# Editing a Nanobody Paratope Against Nucleolar Protein 8

An aspartate stands in the middle of this site, on an exposed strand of the target, and the starting binder meets it from several sides at once. The target is nucleolar protein 8, and the binder is a nanobody, a single antibody domain that makes contact mainly through three loops, CDR1, CDR2 and CDR3. Every structure and every outcome below comes from computation; no binding was measured.

Target sequence: MEKKKVSKRLYVGGLGHTVSKAELQERFGKFGRVLDVEIITRKDEQGNPTKTFAYITVSSSESDLRKCISILNKTKWGGRTLQIEFAKESFLHRIKTKK

Starting binder sequence: QVQLQESGGGLVQPGGSLRLSCAASGLISRYPFIGWFRQAPGKEREFVAMISWRSGGTDYADSVKGRFTISRDNGKNTVYLQMDSLKPEDTAVYYCAAGRRYDGYLNEASSYDSWGQGTQVTVSS

Residues are counted sequentially along each chain. The aspartate is Asp36 of the target. In the starting model, the binder's Phe33, Ser52, Arg54 and Ser55 all touched it. Around it lay a mixed surface: acidic Glu38 and Glu89, basic Lys5, Lys8, Arg9 and Arg33, and greasier patches at Val6, Leu35 and Tyr55. CDR2 covered the Asp36 side, while CDR3 ran along Val6, Ser7 and Lys8 towards Glu89.

Each step changed one or more binder residues in the running best. An edit was carried forward only if the new design was predicted to bind better.

## Step 1: Phe33→Leu

Phe33, in CDR1, rested its ring against the target's Arg9, Asp36 and Thr57. The edit kept a greasy side chain but removed the aromatic ring.

With the running best as the baseline, Phe33→Leu was predicted to lower affinity for the target by a large margin, so the starting design stayed in place. The model could not settle on a pose for Leu33. The likely reason is that leucine is smaller and lacks the flat ring that had covered this mixed patch.

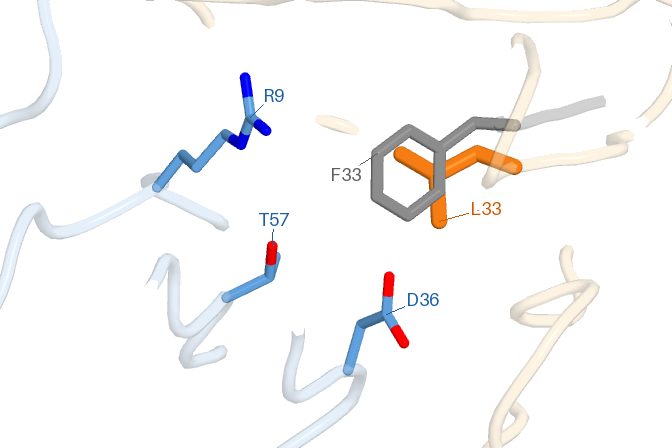
Phe33→Leu with target residues Arg9, Asp36 and Thr57; the old side chain is gray, the new one orange and the target's residues blue. These views use one predicted model apiece and draw its polar contacts as dashes; only those that persist from model to model count as bonds in the text.

## Step 2: Ser52→Gly + Asp103→Glu + Leu106→Phe

Ser52, in CDR2, hydrogen-bonded to the target's Asp36. In CDR3, Asp103 lay against Lys88 and Glu89 and made a backbone hydrogen bond to Lys8, while Leu106 paired with Ser7, backbone to backbone, and also touched it with its side chain.

The complex between the target and the triple variant was predicted to bind far less tightly than the running best, which was kept. None of the three new residues had a reliable placement. Glycine has no side chain to offer Asp36, which may have contributed, but the edits came together and the blame cannot be divided.

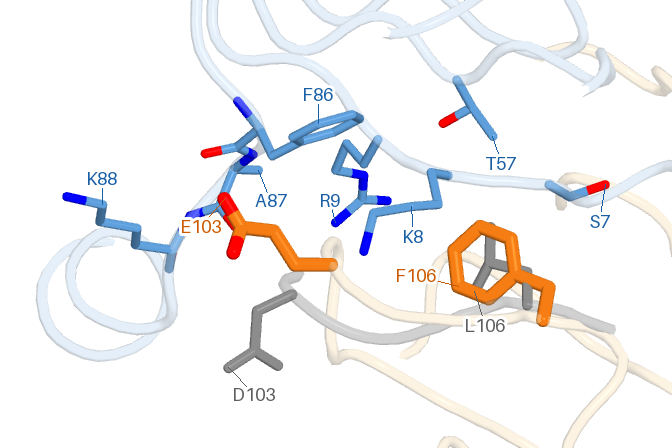
Asp103→Glu and Leu106→Phe, laid onto the earlier design's pose, near target residues Ser7, Lys8, Arg9, Thr57 and Lys88.

## Step 3: Ser52→Asn + Tyr102→Leu + Tyr105→Gln

Ser52 again started from its hydrogen bond to Asp36. Tyr102, in CDR3, lay against the target's Arg9 and Tyr55 and hydrogen-bonded to Glu38, with a backbone hydrogen bond to Glu89. Tyr105 touched Val6, Lys8 and Glu62, and hydrogen-bonded to Glu62.

Mutant: Ser52→Asn + Tyr102→Leu + Tyr105→Gln; predicted classification: strongly affinity-reducing. The running best did not change. The model gave no trustworthy contacts for the new residues. The set removed two aromatic rings from CDR3, a plausible cause, though no single edit was isolated.

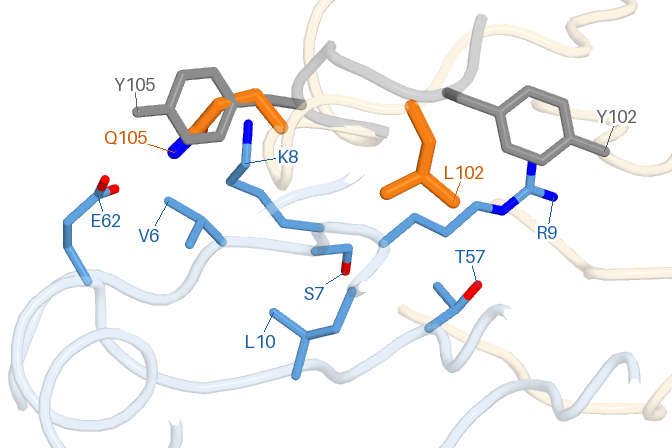
Tyr102→Leu and Tyr105→Gln, laid onto the earlier design's pose, near target residues Val6, Lys8, Arg9 and Glu62.

## Step 4: Tyr105→Asn

This edit revisited Tyr105 alone, with its contacts to the target's Val6, Lys8 and Glu62.

Where Tyr105→Asn was made, this binder's predicted affinity climbed, and the edit joined the running best. Asn105 gave up Glu62 but stayed against Val6 and Lys8, and its side chain hydrogen-bonded to the backbone of Ser7. Nearby, Tyr60 gained a backbone hydrogen bond to Lys5, while Asp103 lost its own to Lys8. A compact, polar side chain probably suits this stretch of strand better than a bulky ring.

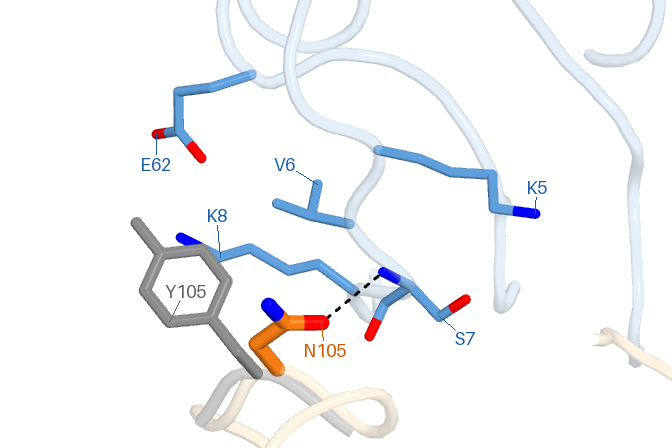
Tyr105→Asn with target residues Lys5, Val6, Ser7, Lys8 and Glu62.

## Step 5: Pro32→Val + Arg101→Tyr + Tyr102→Asn

Pro32, in CDR1, only grazed the target's Arg9. Arg101, in CDR3, lay loosely near Arg9 and Glu89. Tyr102 now touched Arg9, Tyr55, Ala87 and Leu92, and kept its backbone hydrogen bond to Glu89.

With the running best as the baseline, the three edits together were predicted to lower affinity sharply, and none was kept. No dependable pose emerged for the new residues. Losing the ring at 102 is a reasonable suspect, since it had the most contacts of the three, but this set cannot prove it.

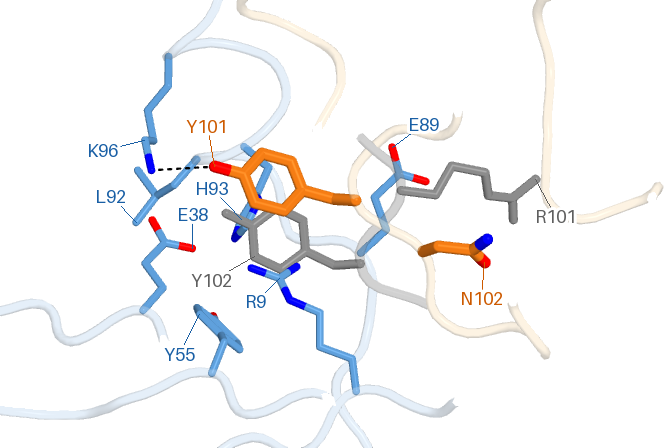
Arg101→Tyr and Tyr102→Asn with target residues Arg9, Glu38, Tyr55, Glu89 and Leu92.

## Step 6: Arg54→Ile + Thr58→Ser

Arg54, in CDR2, formed salt bridges with the target's Asp36 and Glu38. Thr58, further along the same loop, made a backbone hydrogen bond to Arg33.

The complex between the target and the double variant was predicted to bind much less tightly than the running best, so both edits were dropped. Neither new residue was placed with confidence. Isoleucine carries no charge and cannot pair with two acids, which probably mattered, although Thr58 had changed too.

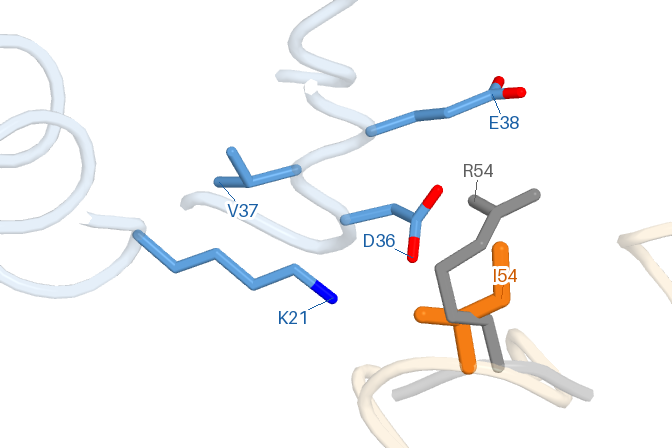
Arg54→Ile with target residues Lys21, Asp36, Val37 and Glu38.

## Step 7: Arg54→Trp + Asp59→Glu + Tyr102→Asp

Arg54 still bridged the target's Asp36 and Glu38. Asp59, in CDR2, formed salt bridges with Lys5 and Arg33, hydrogen-bonded to Ser7 and Ser59, and touched Leu35. Tyr102 covered Arg9, Tyr55, Ala87 and Leu92.

Mutant: Arg54→Trp + Asp59→Glu + Tyr102→Asp; predicted classification: strongly affinity-reducing. The running best stood. Once more the model left the new residues without a clear position. Tryptophan, like isoleucine, lacks the positive charge that had faced the acids, but the share of each edit remains unknown.

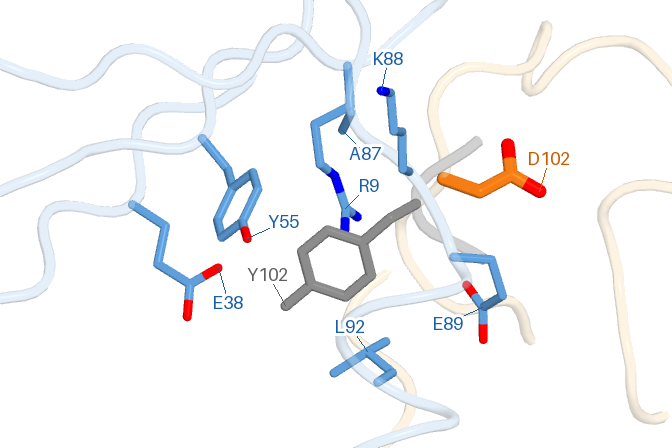
Tyr102→Asp, laid onto the earlier design's pose, near target residues Arg9, Tyr55, Lys88, Glu89 and Leu92.

## Step 8: Thr58→Ser

Thr58→Ser returned here by itself. Thr58's one listed contact was the backbone hydrogen bond to the target's Arg33.

Where Thr58→Ser was made, this binder's affinity was predicted to climb, and Ser58 was carried forward. The backbone bond to Arg33 remained, and neighboring Asp59 now also touched Lys5. These contacts hardly explain the gain. The result does suggest that Arg54→Ile, rather than this edit, drove the loss in step 6.

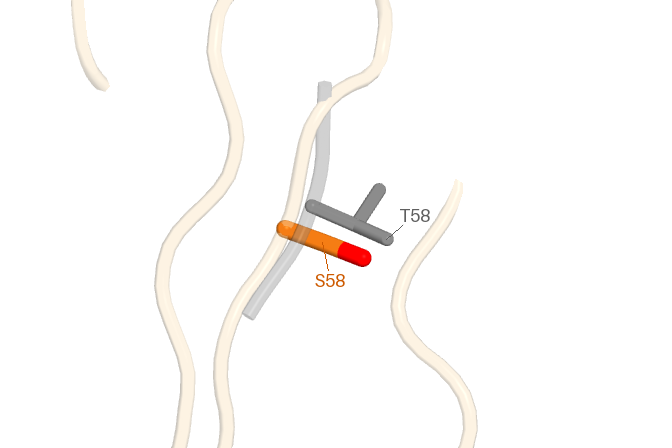
Thr58→Ser, with no target residue close enough to be drawn.

## Step 9: Tyr102→Thr + Asn105→Tyr

Tyr102 touched the target's Arg9 and Tyr55. Asn105 lay against Val6 and Lys8, with its side chain bonded to the backbone of Ser7; this edit restored the original tyrosine there.

With the running best as the baseline, the pair was predicted to lower affinity greatly, and neither edit was kept. Thr102 kept Arg9 and hydrogen-bonded to the backbone of Lys88, but lost Tyr55. Tyr105 regained its hydrogen bond to Glu62 and lost the one to Ser7. Contacts from Phe33, Met50 and Asp59 also disappeared. Threonine has no ring to set against Tyr55, a likely part of the loss.

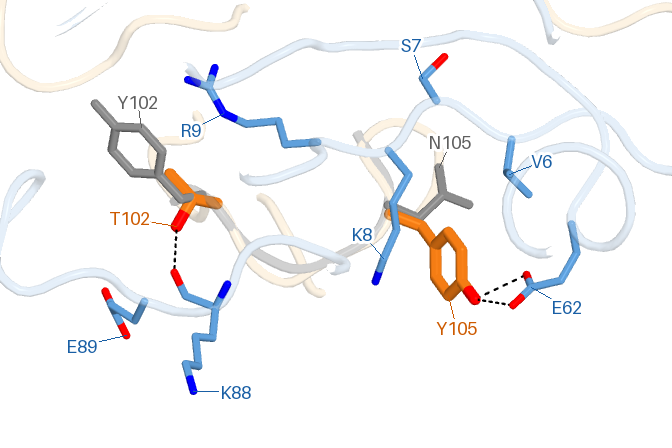
Tyr102→Thr and Asn105→Tyr with target residues Val6, Ser7, Lys8, Arg9, Glu62 and Lys88.

## Step 10: Ser58→Ile + Leu106→Ile

Ser58 held its backbone hydrogen bond to the target's Arg33. Leu106 held its backbone pairing with Ser7 and touched the same residue.

The complex between the target and the double variant was predicted to bind less tightly than the running best, which was retained. Both replacements kept the direct contacts of the residues they replaced. The differences lay nearby: Asp59 no longer touched Lys5, and Tyr60 lost its backbone hydrogen bond there. The bulkier side chain at 58 may have disturbed its neighbors, but the pair was not separated.

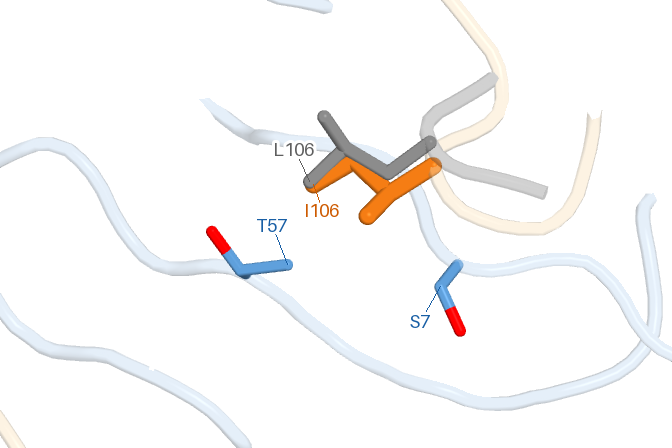
Leu106→Ile with target residues Ser7 and Thr57.

## Step 11: Tyr102→His

Tyr102, touching the target's Arg9 and Tyr55, was edited alone, exchanging one aromatic ring for a smaller, more polar one.

Mutant: Tyr102→His; predicted classification: affinity-neutral. With no gain, Tyr102 stayed in the running best. His102 touched the same two target residues, which fits the level result: an aromatic ring was preserved.

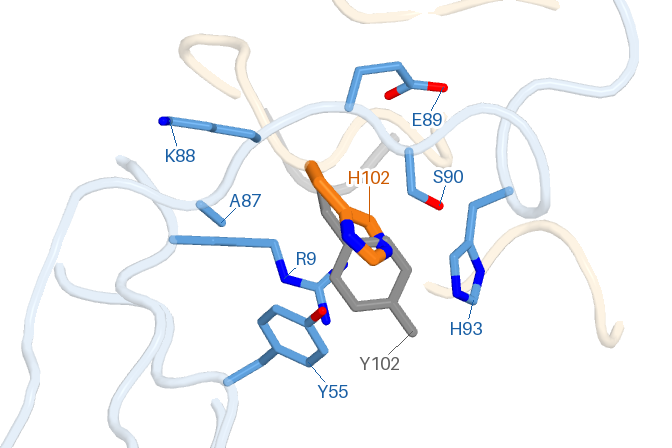
Tyr102→His with target residues Arg9, Tyr55, Ala87, Lys88 and Glu89.

## Step 12: Met50→Lys + Ser55→Arg

Met50, at the start of CDR2, lay against the target's Leu35. Ser55, near the tip of that loop, hydrogen-bonded through its side chain to the backbone of Leu35.

Where Met50→Lys + Ser55→Arg was made, this binder's predicted affinity slipped a long way, and both edits were discarded. Neither new side chain could be placed reliably. Lysine puts a charge where a greasy side chain had met leucine, a probable handicap, though Arg55 may have done harm as well.

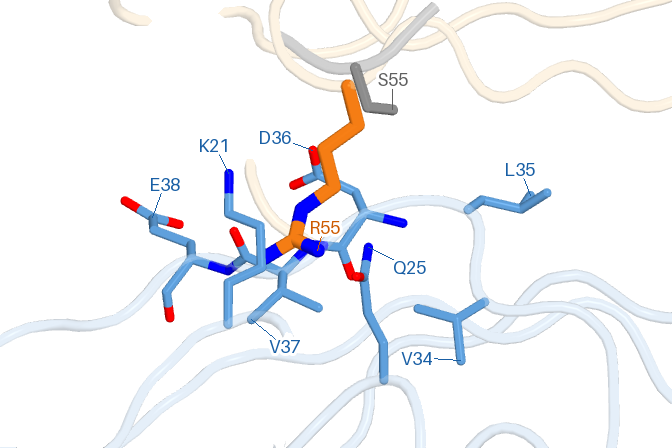
Ser55→Arg, laid onto the earlier design's pose, near target residues Lys21, Val34, Leu35, Asp36 and Glu38.

## Step 13: Asn105→Tyr + Asn107→Leu

Asn105 had its contacts with the target's Val6 and Lys8 and its bond to the backbone of Ser7. Asn107, close to it in CDR3, touched Val6 and hydrogen-bonded to Ser7 and to the backbone of Lys5.

With the running best as the baseline, this pair was predicted to lower affinity severely, so both asparagines stayed. The model offered no firm pose for either replacement. Leucine's side chain cannot form the hydrogen bonds that Asn107 had made, which may explain part of the drop.

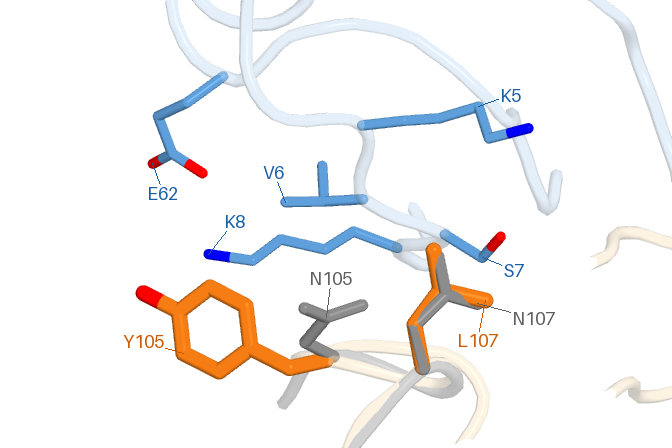
Asn105→Tyr and Asn107→Leu, laid onto the earlier design's pose, near target residues Lys5, Val6, Ser7, Lys8 and Glu62.

## Step 14: Asp113→Trp

Asp113, late in CDR3, had no lasting contact with the target. The edit replaced a small acid with the largest aromatic side chain.

The complex between the target and the Asp113→Trp variant was predicted to bind less tightly than the running best, and Asp113 was kept. Trp113 did reach the target, lying against His93. That added contact did not bring a predicted benefit, and the contacts do not show why.

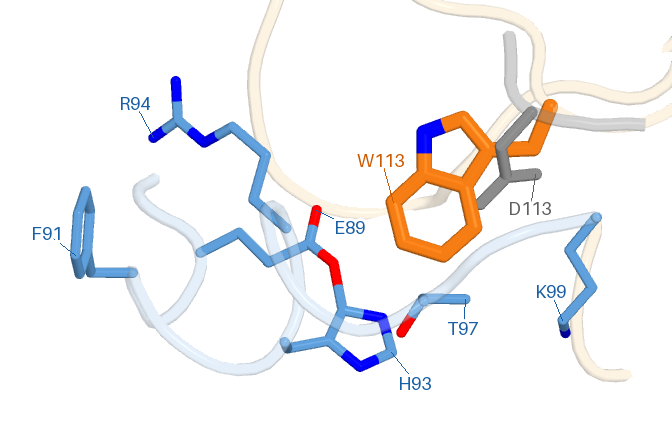
Asp113→Trp with target residues Glu89, Phe91, His93, Arg94 and Thr97.

## Step 15: Ser52→Ala + Asp103→Glu

Ser52 touched and hydrogen-bonded to the target's Asp36. Asp103 lay against Lys88.

Mutant: Ser52→Ala + Asp103→Glu; predicted classification: affinity-enhancing. Both edits entered the running best. Ala52 still touched Asp36 but without the hydrogen bond. Glu103 met both Lys88 and Glu89 and made a backbone hydrogen bond to Glu89, despite the like charges there. Glutamate's longer side chain, with its charge opposite to that of Lys88, may have helped, but the edits were not tested apart.

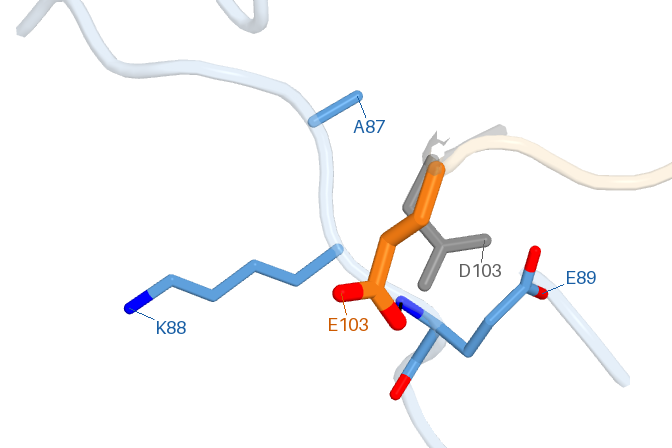
Asp103→Glu with target residues Ala87, Lys88 and Glu89.

## Step 16: Ser55→Phe + Tyr102→His

Ser55 touched and hydrogen-bonded to the target's Asp36, and its side chain also bonded to the backbone of Leu35. Tyr102 lay against Arg9, Tyr55 and Glu89, with a backbone hydrogen bond to Glu89.

Where Ser55→Phe + Tyr102→His was made, this binder's affinity was predicted to climb, and both edits were carried forward. Phe55 spread over Lys21, Gln25, Val34, Leu35, Asp36 and Val37. His102 kept its surroundings and gained a hydrogen bond to Glu89. Arg54 lost its salt bridge with Asp36, and Asp59 lost the one with Arg33. Since Tyr102→His had been neutral alone in an earlier background, the broad new surface of Phe55 is the likelier source of the gain.

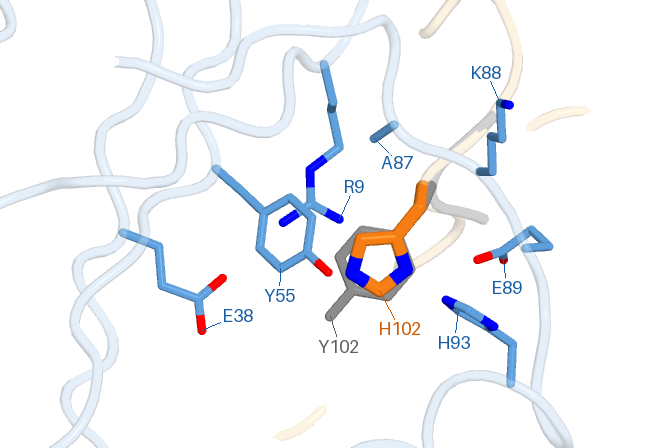
Tyr102→His with target residues Arg9, Tyr55, Ala87, Lys88 and Glu89.

## Step 17: Arg101→Asn + Leu106→Phe

Arg101 made a backbone hydrogen bond to the target's Arg9. Leu106 kept its backbone pairing with Ser7.

With the running best as the baseline, the two edits were predicted to lower affinity by a large margin, and both were rejected. Asn101 had no steady contact with the target. Phe106 retained the pairing with Ser7, but Phe33 lost Arg9, and His102 lost its backbone bond to Glu89. The bulk of Phe106 may have unsettled the loop; the contacts cannot separate it from the change at 101.

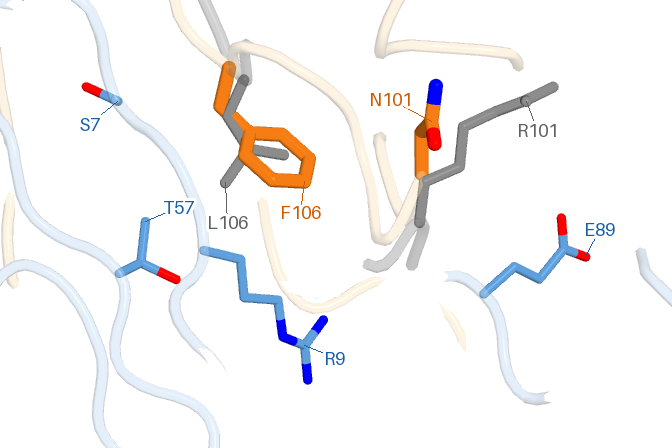
Arg101→Asn and Leu106→Phe with target residues Ser7, Arg9, Thr57 and Glu89.

## Step 18: Pro32→Ser + Phe55→Tyr + Gly99→Asn

Pro32 only brushed the target's Arg9. Phe55 covered Lys21, Gln25, Val34, Leu35, Asp36 and Val37. Gly99, at the start of CDR3, had no steady contact.

The complex between the target and the triple variant was predicted to bind more tightly than the running best, and all three edits were kept. Ser32 remained at the edge, near Arg9, Asp36 and Glu38. Tyr55 held Lys21, Leu35, Asp36 and Val37. Asn99 formed a new hydrogen bond to Arg9, which glycine, having no side chain, was less equipped to do. That may have helped, but the three contributions remain mixed.

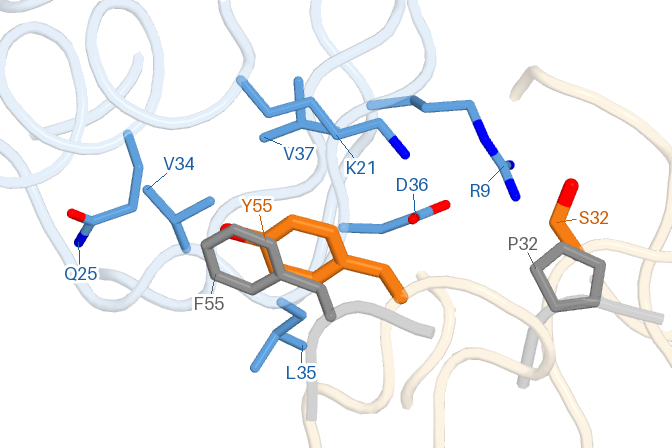
Pro32→Ser and Phe55→Tyr with target residues Arg9, Lys21, Leu35, Asp36 and Val37.

## Step 19: Tyr55→Ser + Glu103→Asn + Asn105→Tyr

Tyr55 lay over the target's Lys21, Leu35, Asp36 and Val37. Glu103 touched Lys88 and Glu89, with a side-chain hydrogen bond to the backbone of Glu89. Asn105 touched Val6 and Lys8 and bonded to the backbone of Ser7. Two of the edits restored starting residues, at 55 and 105.

Mutant: Tyr55→Ser + Glu103→Asn + Asn105→Tyr; predicted classification: affinity-reducing. The running best was left unchanged. Ser55 recovered its hydrogen bonds to Asp36 and the backbone of Leu35, and Tyr105 recovered Glu62, while Asn103 still touched Lys88 and Glu89. Losing the aromatic surface at 55 probably outweighed the regained bonds, though all three edits could have contributed.

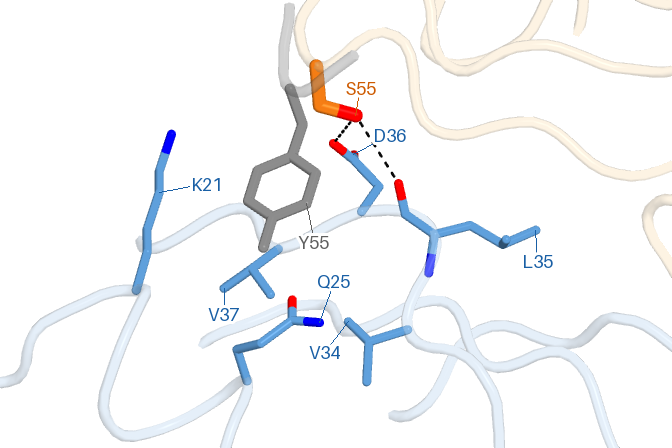
Tyr55→Ser with target residues Lys21, Gln25, Leu35, Asp36 and Val37.

## The Final Design

The overall best was the design reached in step 18. It was predicted to bind far better than the starting nanobody, and it differed at positions 32, 52, 55, 58, 99, 102, 103 and 105.

Final binder sequence: QVQLQESGGGLVQPGGSLRLSCAASGLISRYSFIGWFRQAPGKEREFVAMIAWRYGGSDYADSVKGRFTISRDNGKNTVYLQMDSLKPEDTAVYYCAANRRHEGNLNEASSYDSWGQGTQVTVSS

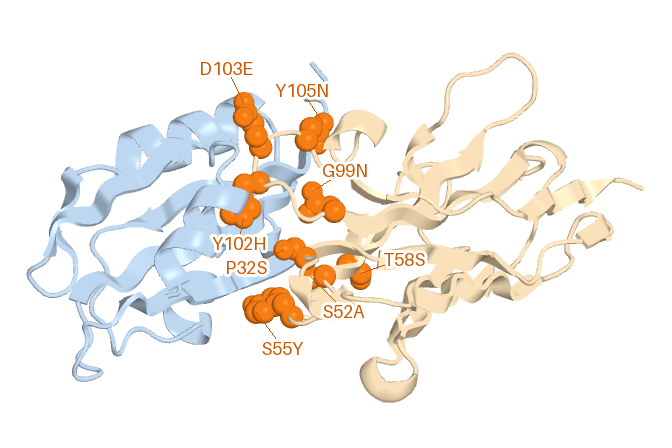
The whole final complex, with the target in pale blue, the binder in pale orange, and the side chains that differ from the start as orange spheres.

## What This Target Wants From a Binder

On the Asp36 side, the predictions favored aromatic side chains at 33 and 55. Phe33→Leu failed alone. Phenylalanine and then tyrosine at 55 came with gains, while arginine and a return to serine came with losses, always alongside other edits. Met50 suited greasy Leu35, and its only replacement, lysine, was in a losing pair. Alanine at 52 was compatible with a gain, so a hydrogen bond from that position to Asp36 did not seem essential.

Position 58 favored a small residue: serine helped alone, while isoleucine was in a losing pair. Arg54 is a subtler case. Both sets that removed its charge lost heavily, yet its contacts are absent from the final interface, so its value may depend on what surrounds it.

Along Val6, Ser7 and Lys8, the clearest preference was for compact, polar Asn105. It helped alone, and every set that restored tyrosine lost. Asn107 and Leu106 were also best left alone, although their replacements were only tested in company. Near Arg9 and Tyr55, position 102 accepted tyrosine or histidine; leucine, asparagine, aspartate and threonine all appeared in losing sets. Glu103 suited the area by Lys88, and Asn99 offered Arg9 a polar partner, both with shared credit.

The predictions advise against stripping rings from 33, 55 or 102, putting bulk at 58 or 105, or adding a large aromatic at 113 merely to gain a contact. More contacts did not always mean stronger predicted binding.